Antibody designs against 4a-hydroxytetrahydrobiopterin dehydratase

The target is 4a-hydroxytetrahydrobiopterin dehydratase from Candidatus Kaiserbacteria, or possibly one domain of it.

Target sequence: MKNDWIEVDNTLQKTFALSDFKEALAFTNMVGEIAERLQHHPDICIKDFNKVSIATSTHEEGNIITTKDRDLVDAIDNLNIS

Starting antibody Fv, numbered sequentially along each chain: VH: QVQLKQSDAELVKPGASVKISCKASGYTSIFYVWHWVKQKPEQGLDWIGYIFPAVPFTKYNEKFKDKVTLTADKSSSTASMHLNSLTSEDSAVYFCKRAEKKKFYWGQGTTLTVSS VL: DILMTQSHKFMSTSVGDRVSITCKASQDIDNKVAWYQQKPGRSPKVLIYSASNRETGVPDRFTGSGSGTDFTLTISNVQSEDLTDYFCQQVSLFPLTFGVGTKLELK

The two are predicted to dock like this:
Amino acid sequence: MKNDWIEVDNTLQKTFALSDFKEALAFTNMVGEIAERLQHHPDICIKDFNKVSIATSTHEEGNIITTKDRDLVDAIDNLNIS
Amino acid sequence: QVQLKQSDAELVKPGASVKISCKASGYTSIFYVWHWVKQKPEQGLDWIGYIFPAVPFTKYNEKFKDKVTLTADKSSSTASMHLNSLTSEDSAVYFCKRAEKKKFYWGQGTTLTVSS
Amino acid sequence: DILMTQSHKFMSTSVGDRVSITCKASQDIDNKVAWYQQKPGRSPKVLIYSASNRETGVPDRFTGSGSGTDFTLTISNVQSEDLTDYFCQQVSLFPLTFGVGTKLELK
């Protein structure tokens, strides 16, 4: 649960800390490719130089969390697992 | 479901270059990263780096950035690691690995022996 | 770089015993640790991820605990097949780093 995705305002949200701005951009591009493949697109924000905040919900279902959001979150988390 | 198959063991001379490959079979996605790990006898494991094929994007451990080049072929689900200017210090078993949906897959390892 | 220290390179035990293998990170890594088992001539196998989550197919006798800097892999009711090598790995900050390993041996 710690440093995991949290539910805020019917969205799943997580902030990822990268080592610098270039790494944050690279991570953002990776998330973008996943989102495009899944055809489910989150909000992605680079903040504070090296932070990437991601928020996802399903707008066509009334702005709630669905399996589309959970599949996206799982795929994004796989980028960090060794 | 997913299997990672690595290329065969290599015996090479100092100064040469080598390519070690890792092919995924089963249902797999290009949106997961390929990690590479070096294991010398009695010395444990060193993380070499990863490649994310879709962008592509690579990240190297600084210890290996001048030794290793990572590539990937999305159409064949194959990642490759190129090692240059080989010395006896490069003799090791090299592993590829992937994590997909919280499942963890390792290749069987490729033994590289650098000898005169 | 984050140093992962396994203080015991070798540990002796008997079948049926309970043994704890420790790993200390040089800085706070929250729960970003994995534990691996490796048998001779084989590739590593993930036992535990995120400090305490058991990978599918891993027997209940393997338990991970800890957070921050101090992590423990506990094997209850040690079996003969458990007498092999165990590594921790941090996945918090690049470069990813491993402990040097602990070899569990028959007493």

All structures and binding changes here are a computational model's predictions, not experimental observations.

1. What happens when heavy-chain Phe31Tyr and Tyr50Asp are made together? Phe31 rests against the target's Glu33, Ile34 and Arg37, and Tyr50 against its Met30. The design ranks worse, so the starting antibody remains the parent. The model cannot place it reliably on the target. Trading a ring for a charge beside a greasy methionine could be costly, but the two replacements cannot be judged separately.

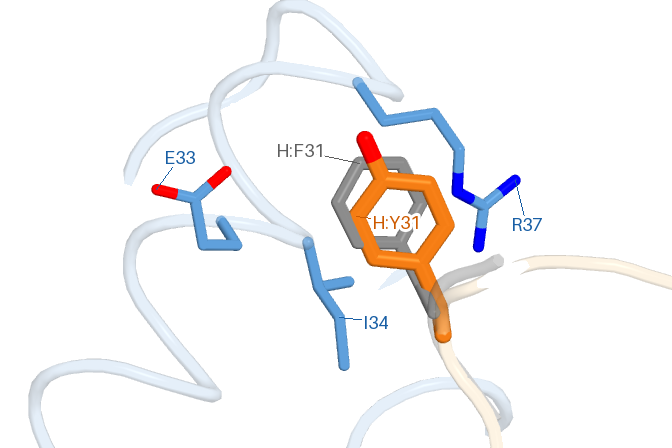
Heavy-chain Phe31Tyr near target Glu33, Ile34 and Arg37, with the old side chain gray, the new one orange and target residues blue. Throughout, dashed lines are the polar contacts of just the one model drawn; the discussion ignores those that don't recur across predictions.

2. Does heavy-chain Thr28Asp matter, given that this CDR-H1 threonine has no stable contact with the target? The design scores far above the parent and takes its place. Asp28 has no stable contact either, but the antibody shifts: heavy-chain Phe52 reaches target Ile34, while links to target Asn3 and Ser82 disappear. Attraction to a positive charge on the target may help, though the contacts do not explain so large a gain.

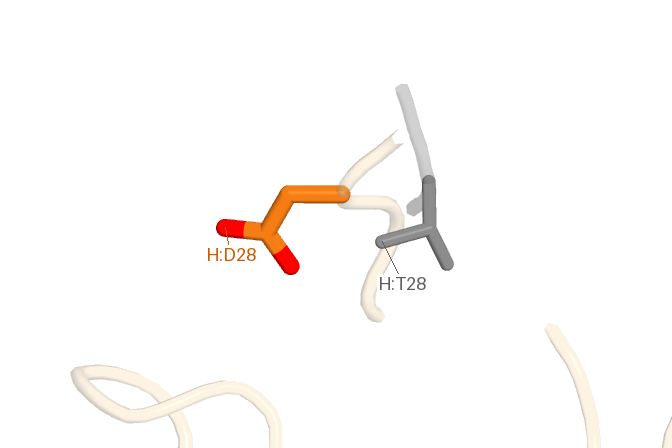
Heavy-chain Thr28Asp, with the old binder laid onto the new pose and no target residue near enough to draw.

3. What does heavy-chain Phe31Tyr do alone? In this parent, Phe31 touches only target Arg37. The replacement is predicted to be neutral and is not kept. Tyr31 lies against both Glu33 and Arg37, and in a shifted pose heavy-chain His35 meets target Ile81 and Ser82. Either ring seems acceptable here, which points tentatively to Tyr50Asp as the liability in design 1.

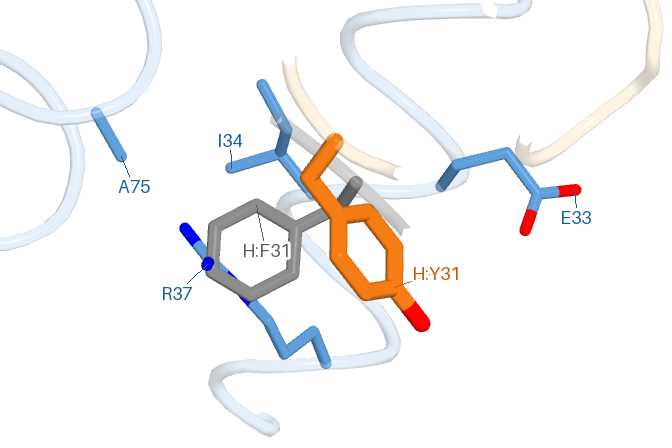
Heavy-chain Phe31Tyr with target Glu33, Ile34, Arg37 and Ala75.

4. How does heavy-chain Phe57His fare, where the CDR-H2 phenylalanine covers the target's Glu23, Ala26 and Met30? Predicted affinity is higher, and this design becomes the parent. His57 keeps Ala26 and Met30 but leaves Glu23. As the pose adjusts, heavy-chain Tyr32 settles against target Asn78, and heavy-chain Lys101 forms a salt bridge with target Asp74. A smaller, more polar ring may suit this border between nonpolar and acidic surface.

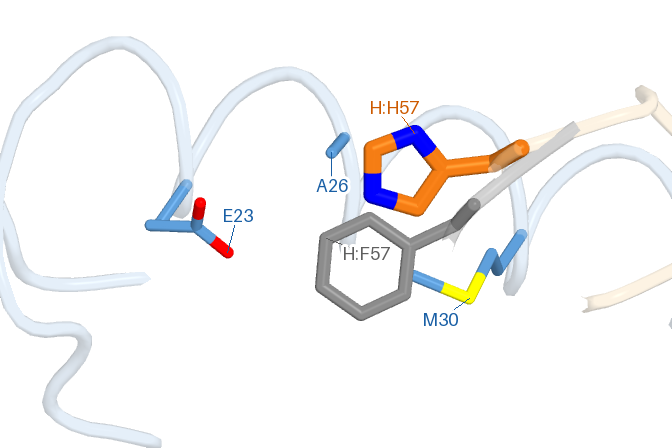
Heavy-chain Phe57His with target Glu23, Ala26 and Met30.

5. What comes of light-chain Leu96Phe, at a CDR-L3 position with no lasting target contact? It ranks far worse and is dropped. Phe96 does reach the target's Ile81 and Ser82, and the heavy chain gains hydrogen bonds to their backbone. However, heavy-chain Phe31 and Ala54 lose target Glu33, and heavy-chain Val55 loses target Asn29. The ring probably favors the target's tail at the expense of the helix carrying Asn29 and Glu33.

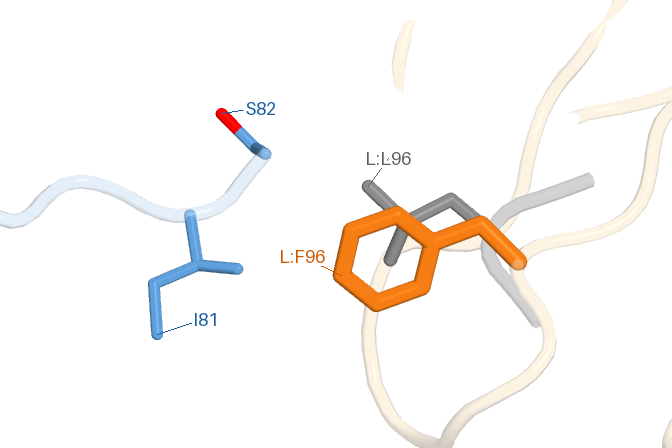
Light-chain Leu96Phe with target Ile81 and Ser82.

6. What is the effect of heavy-chain Phe31Asp, now that Phe31 again spans target Glu33, Ile34 and Arg37? The design scores below the parent, so Phe31 stays. The pose moves and Asp31 forms a salt bridge with Arg37, but it touches neither Glu33 nor Ile34. The charge pair apparently cannot repay the loss of a broad ring, and nearby Glu33 may repel the new acid.

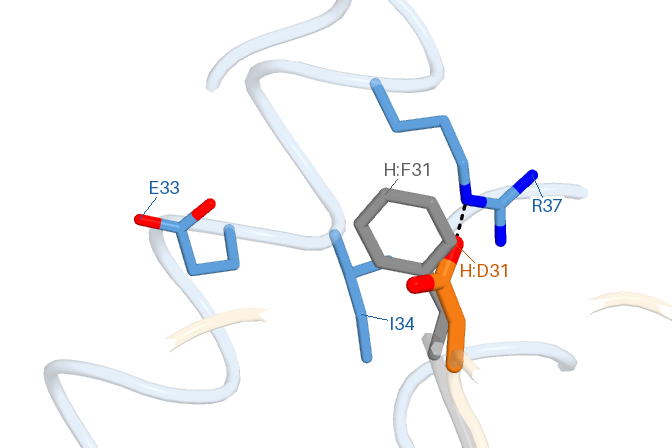
Heavy-chain Phe31Asp with target Glu33, Ile34 and Arg37.

7. Where does heavy-chain Lys101Arg lead? This CDR-H3 lysine pairs with target Asp74, and its backbone hydrogen-bonds to target Asn78. Predicted affinity is about the same, and the parent is unchanged. Arg101 keeps the backbone bond and loses the salt bridge, while a shift brings other heavy-chain residues to target Ile81 and Ser82. These changes may cancel, or the bridge may be worth little.

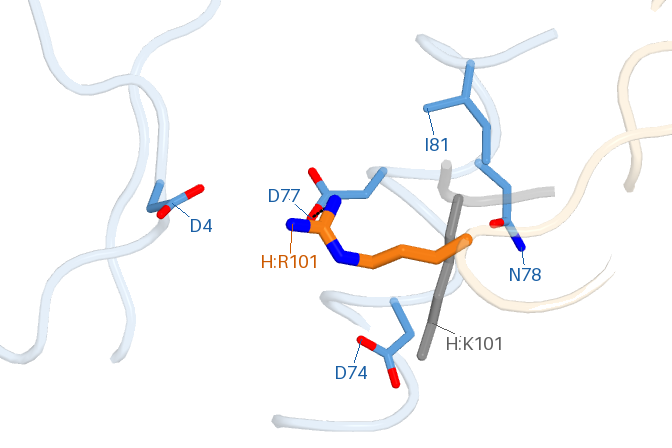
Heavy-chain Lys101Arg with target Asp4, Asp74, Asp77, Asn78 and Ile81.

8. How does the design respond to heavy-chain Glu100His, where the glutamate only grazes target Asn78? The replacement is predicted to be deleterious and is set aside. His100 likewise just brushes Asn78. Elsewhere, heavy-chain Lys101 loses target Asp74 and heavy-chain Phe52 loses target Ile34. The local contact explains little, so the cost may come through the shape of CDR-H3.

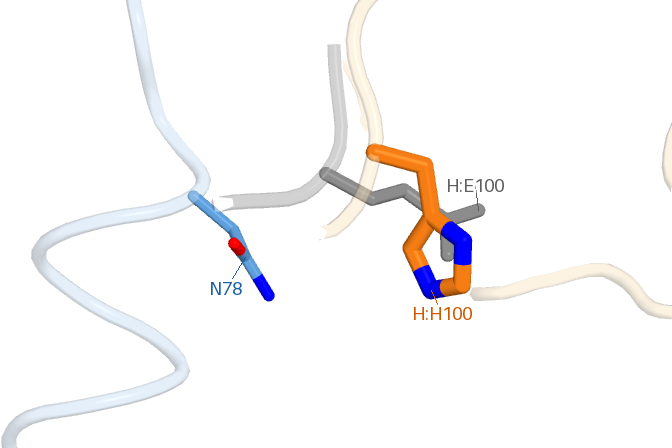
Heavy-chain Glu100His with target Asn78.

9. What follows from heavy-chain Asp28Pro? In the current parent, Asp28 forms a salt bridge with target Arg37. The design scores far below the parent, which keeps its aspartate. Pro28 holds no target contact, the pose shifts, and the bridge from heavy-chain Lys101 to target Asp74 also goes. Both threonine and proline trail aspartate by a wide margin, suggesting that the negative charge matters, although proline may also distort the loop.

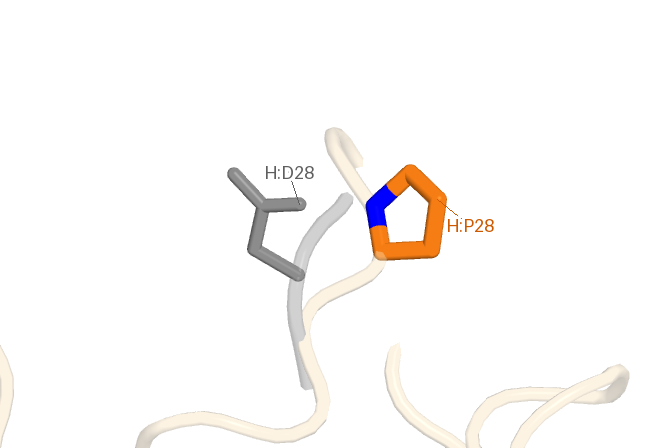
Heavy-chain Asp28Pro, with the old binder laid onto the new pose and no target residue within drawing range.

10. What does heavy-chain Ala54Asn do at a spot where the alanine sits against target Glu33? Predicted affinity is much lower, and Ala54 is retained. Asn54 still meets Glu33 but adds no hydrogen bond, while heavy-chain Tyr32, Phe52 and Lys101 lose target Asn78, Ile34 and Asp74, respectively. The larger, polar side chain probably crowds a close fit and loosens the surrounding interface.

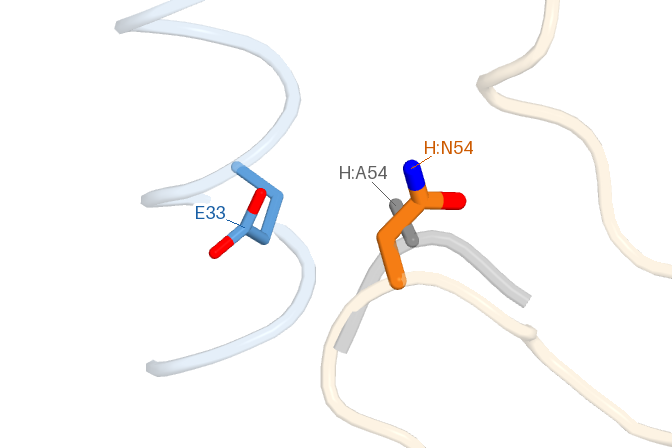
Heavy-chain Ala54Asn with target Glu33.

11. How does heavy-chain Phe52Leu compare, given that Phe52 nestles among target Met30, Glu33, Ile34 and Leu79? It ranks far worse and is discarded. No trustworthy bound arrangement emerges, so the leucine's contacts are unknown. Leucine is also hydrophobic, which suggests that this site needs the size and flat face of the ring.

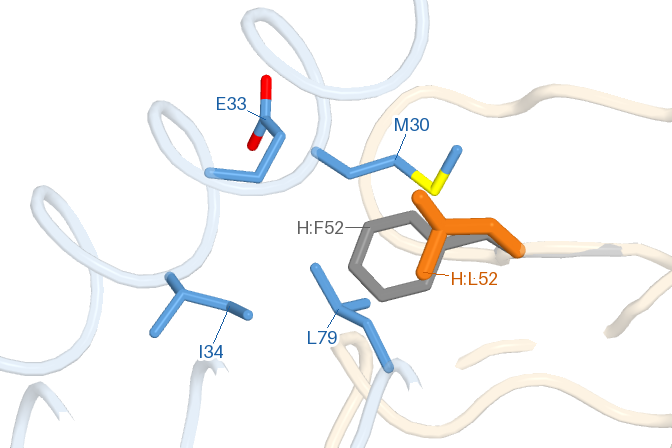
Heavy-chain Phe52Leu, laid onto the earlier design's pose, with target Met30, Glu33, Ile34 and Leu79.

12. What results from pairing heavy-chain Phe31Tyr with Val55Leu? Phe31 lies on target Glu33, Ile34 and Arg37, and Val55 on target Asn29 and Met30. The pair is predicted to be beneficial, and both replacements enter the parent. Tyr31 gives up Ile34, while Leu55 keeps the valine's partners and adds Glu33. Hydrogen bonds appear to target Ser19, Glu23 and Asn80, and the bridge to Asp74 is lost. Since Phe31Tyr was neutral in an earlier parent, leucine's longer reach is a plausible cause, but Val55Leu is never tested alone.

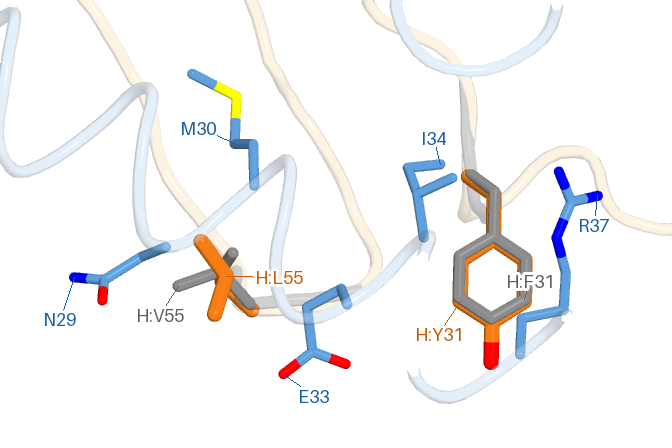
Heavy-chain Phe31Tyr and Val55Leu with target Asn29, Met30, Glu33, Ile34 and Arg37.

13. What about light-chain Val91Glu, where the valine touches the target's terminal Ser82? The design scores above the parent and succeeds it. Glu91 itself only skims target Asn80. In the heavy chain, Ala99 trades packing on Asn80 for a backbone hydrogen bond to it, Glu100 rests on target Asn78, and Lys101 on target Asp77. The hydrogen bonds from heavy-chain His35 and Tyr50 disappear. The benefit seems indirect, perhaps from seating CDR-H3 better against the target's C-terminal stretch.

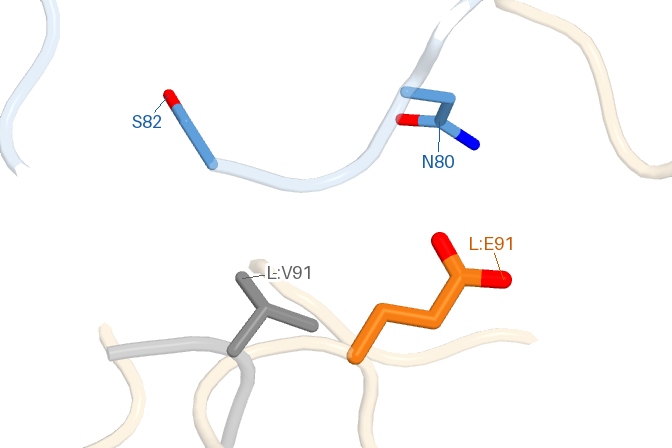
Light-chain Val91Glu with target Asn80 and Ser82.

14. How does heavy-chain Val33Tyr play out, with the valine tucked against target Leu79 and Ile81? Predicted affinity is lower, so the valine stays. Tyr33 reaches target Met30 and hydrogen-bonds to the Leu79 backbone. Yet both this position and heavy-chain Tyr50 lose Ile81, and CDR-H3 loses contacts with target Asn78 and Asn80. The bulky ring likely displaces the target's tail.

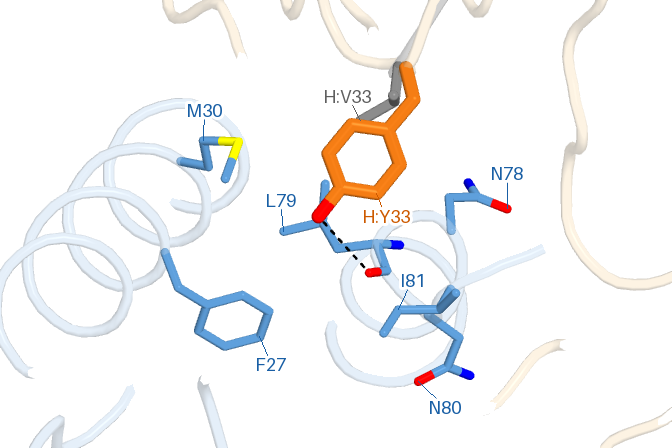
Heavy-chain Val33Tyr with target Phe27, Met30, Asn78, Leu79, Asn80 and Ile81.

15. What changes with heavy-chain Tyr32Phe, which removes the hydroxyl from a ring lying on target Asn78? The design ranks worse and is not adopted. Phe32 stays on Asn78 and light-chain Asp30 picks up target Met1, but heavy-chain Ala99, Glu100 and Lys101 lose interactions with target Asn80, Asn78 and Asp77, respectively. The hydroxyl may help organize this polar region, although it makes no clear hydrogen bond to the target in the parent.

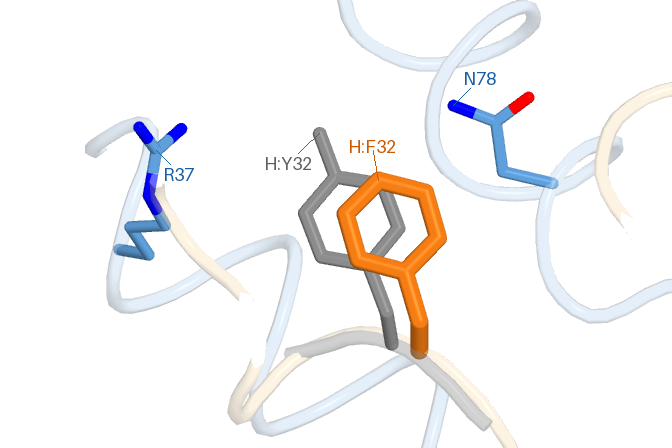
Heavy-chain Tyr32Phe with target Arg37 and Asn78.

Design 13 is the best overall. It carries heavy-chain Thr28Asp, Phe31Tyr, Val55Leu and Phe57His with light-chain Val91Glu. It ranks far better than the start, and its interface is modelled with confidence.

Final sequence: VH: QVQLKQSDAELVKPGASVKISCKASGYDSIYYVWHWVKQKPEQGLDWIGYIFPALPHTKYNEKFKDKVTLTADKSSSTASMHLNSLTSEDSAVYFCKRAEKKKFYWGQGTTLTVSS VL: DILMTQSHKFMSTSVGDRVSITCKASQDIDNKVAWYQQKPGRSPKVLIYSASNRETGVPDRFTGSGSGTDFTLTISNVQSEDLTDYFCQQESLFPLTFGVGTKLELK

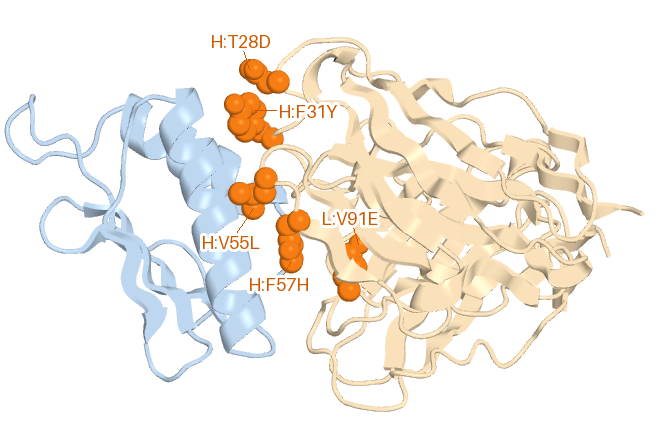
The whole final complex, with the target pale blue, the binder pale orange and side chains that differ from the start as orange spheres.

What does this target want from a binder? The predictions favor a mostly heavy-chain grip on the nonpolar patch formed by target Met30, Ile34, Leu79 and Ile81. In the heavy chain, that means an aromatic Phe52 at the center, Tyr50 alongside it, and compact Val33 and Ala54. Along the target's helix, they favor His57 over Ala26 and Met30, a ring at position 31 over Glu33 and Arg37, and probably Leu55.

At the rim, the predictions favor heavy-chain Asp28 opposite target Arg37, while heavy-chain Lys59 pairs with target Glu23. Near target Asp77, Asn78 and Asn80, they favor heavy-chain Tyr32 and Glu100, with either lysine or arginine at 101, and light-chain Glu91 in a supporting role.

They disfavor removing the heavy-chain rings at 31 or 52, the acid at 28 or the hydroxyl at 32, and probably disfavor an acid at 50. They also argue against added bulk at heavy-chain 33 and 54 or light-chain 96, where a larger side chain comes with lost contacts elsewhere.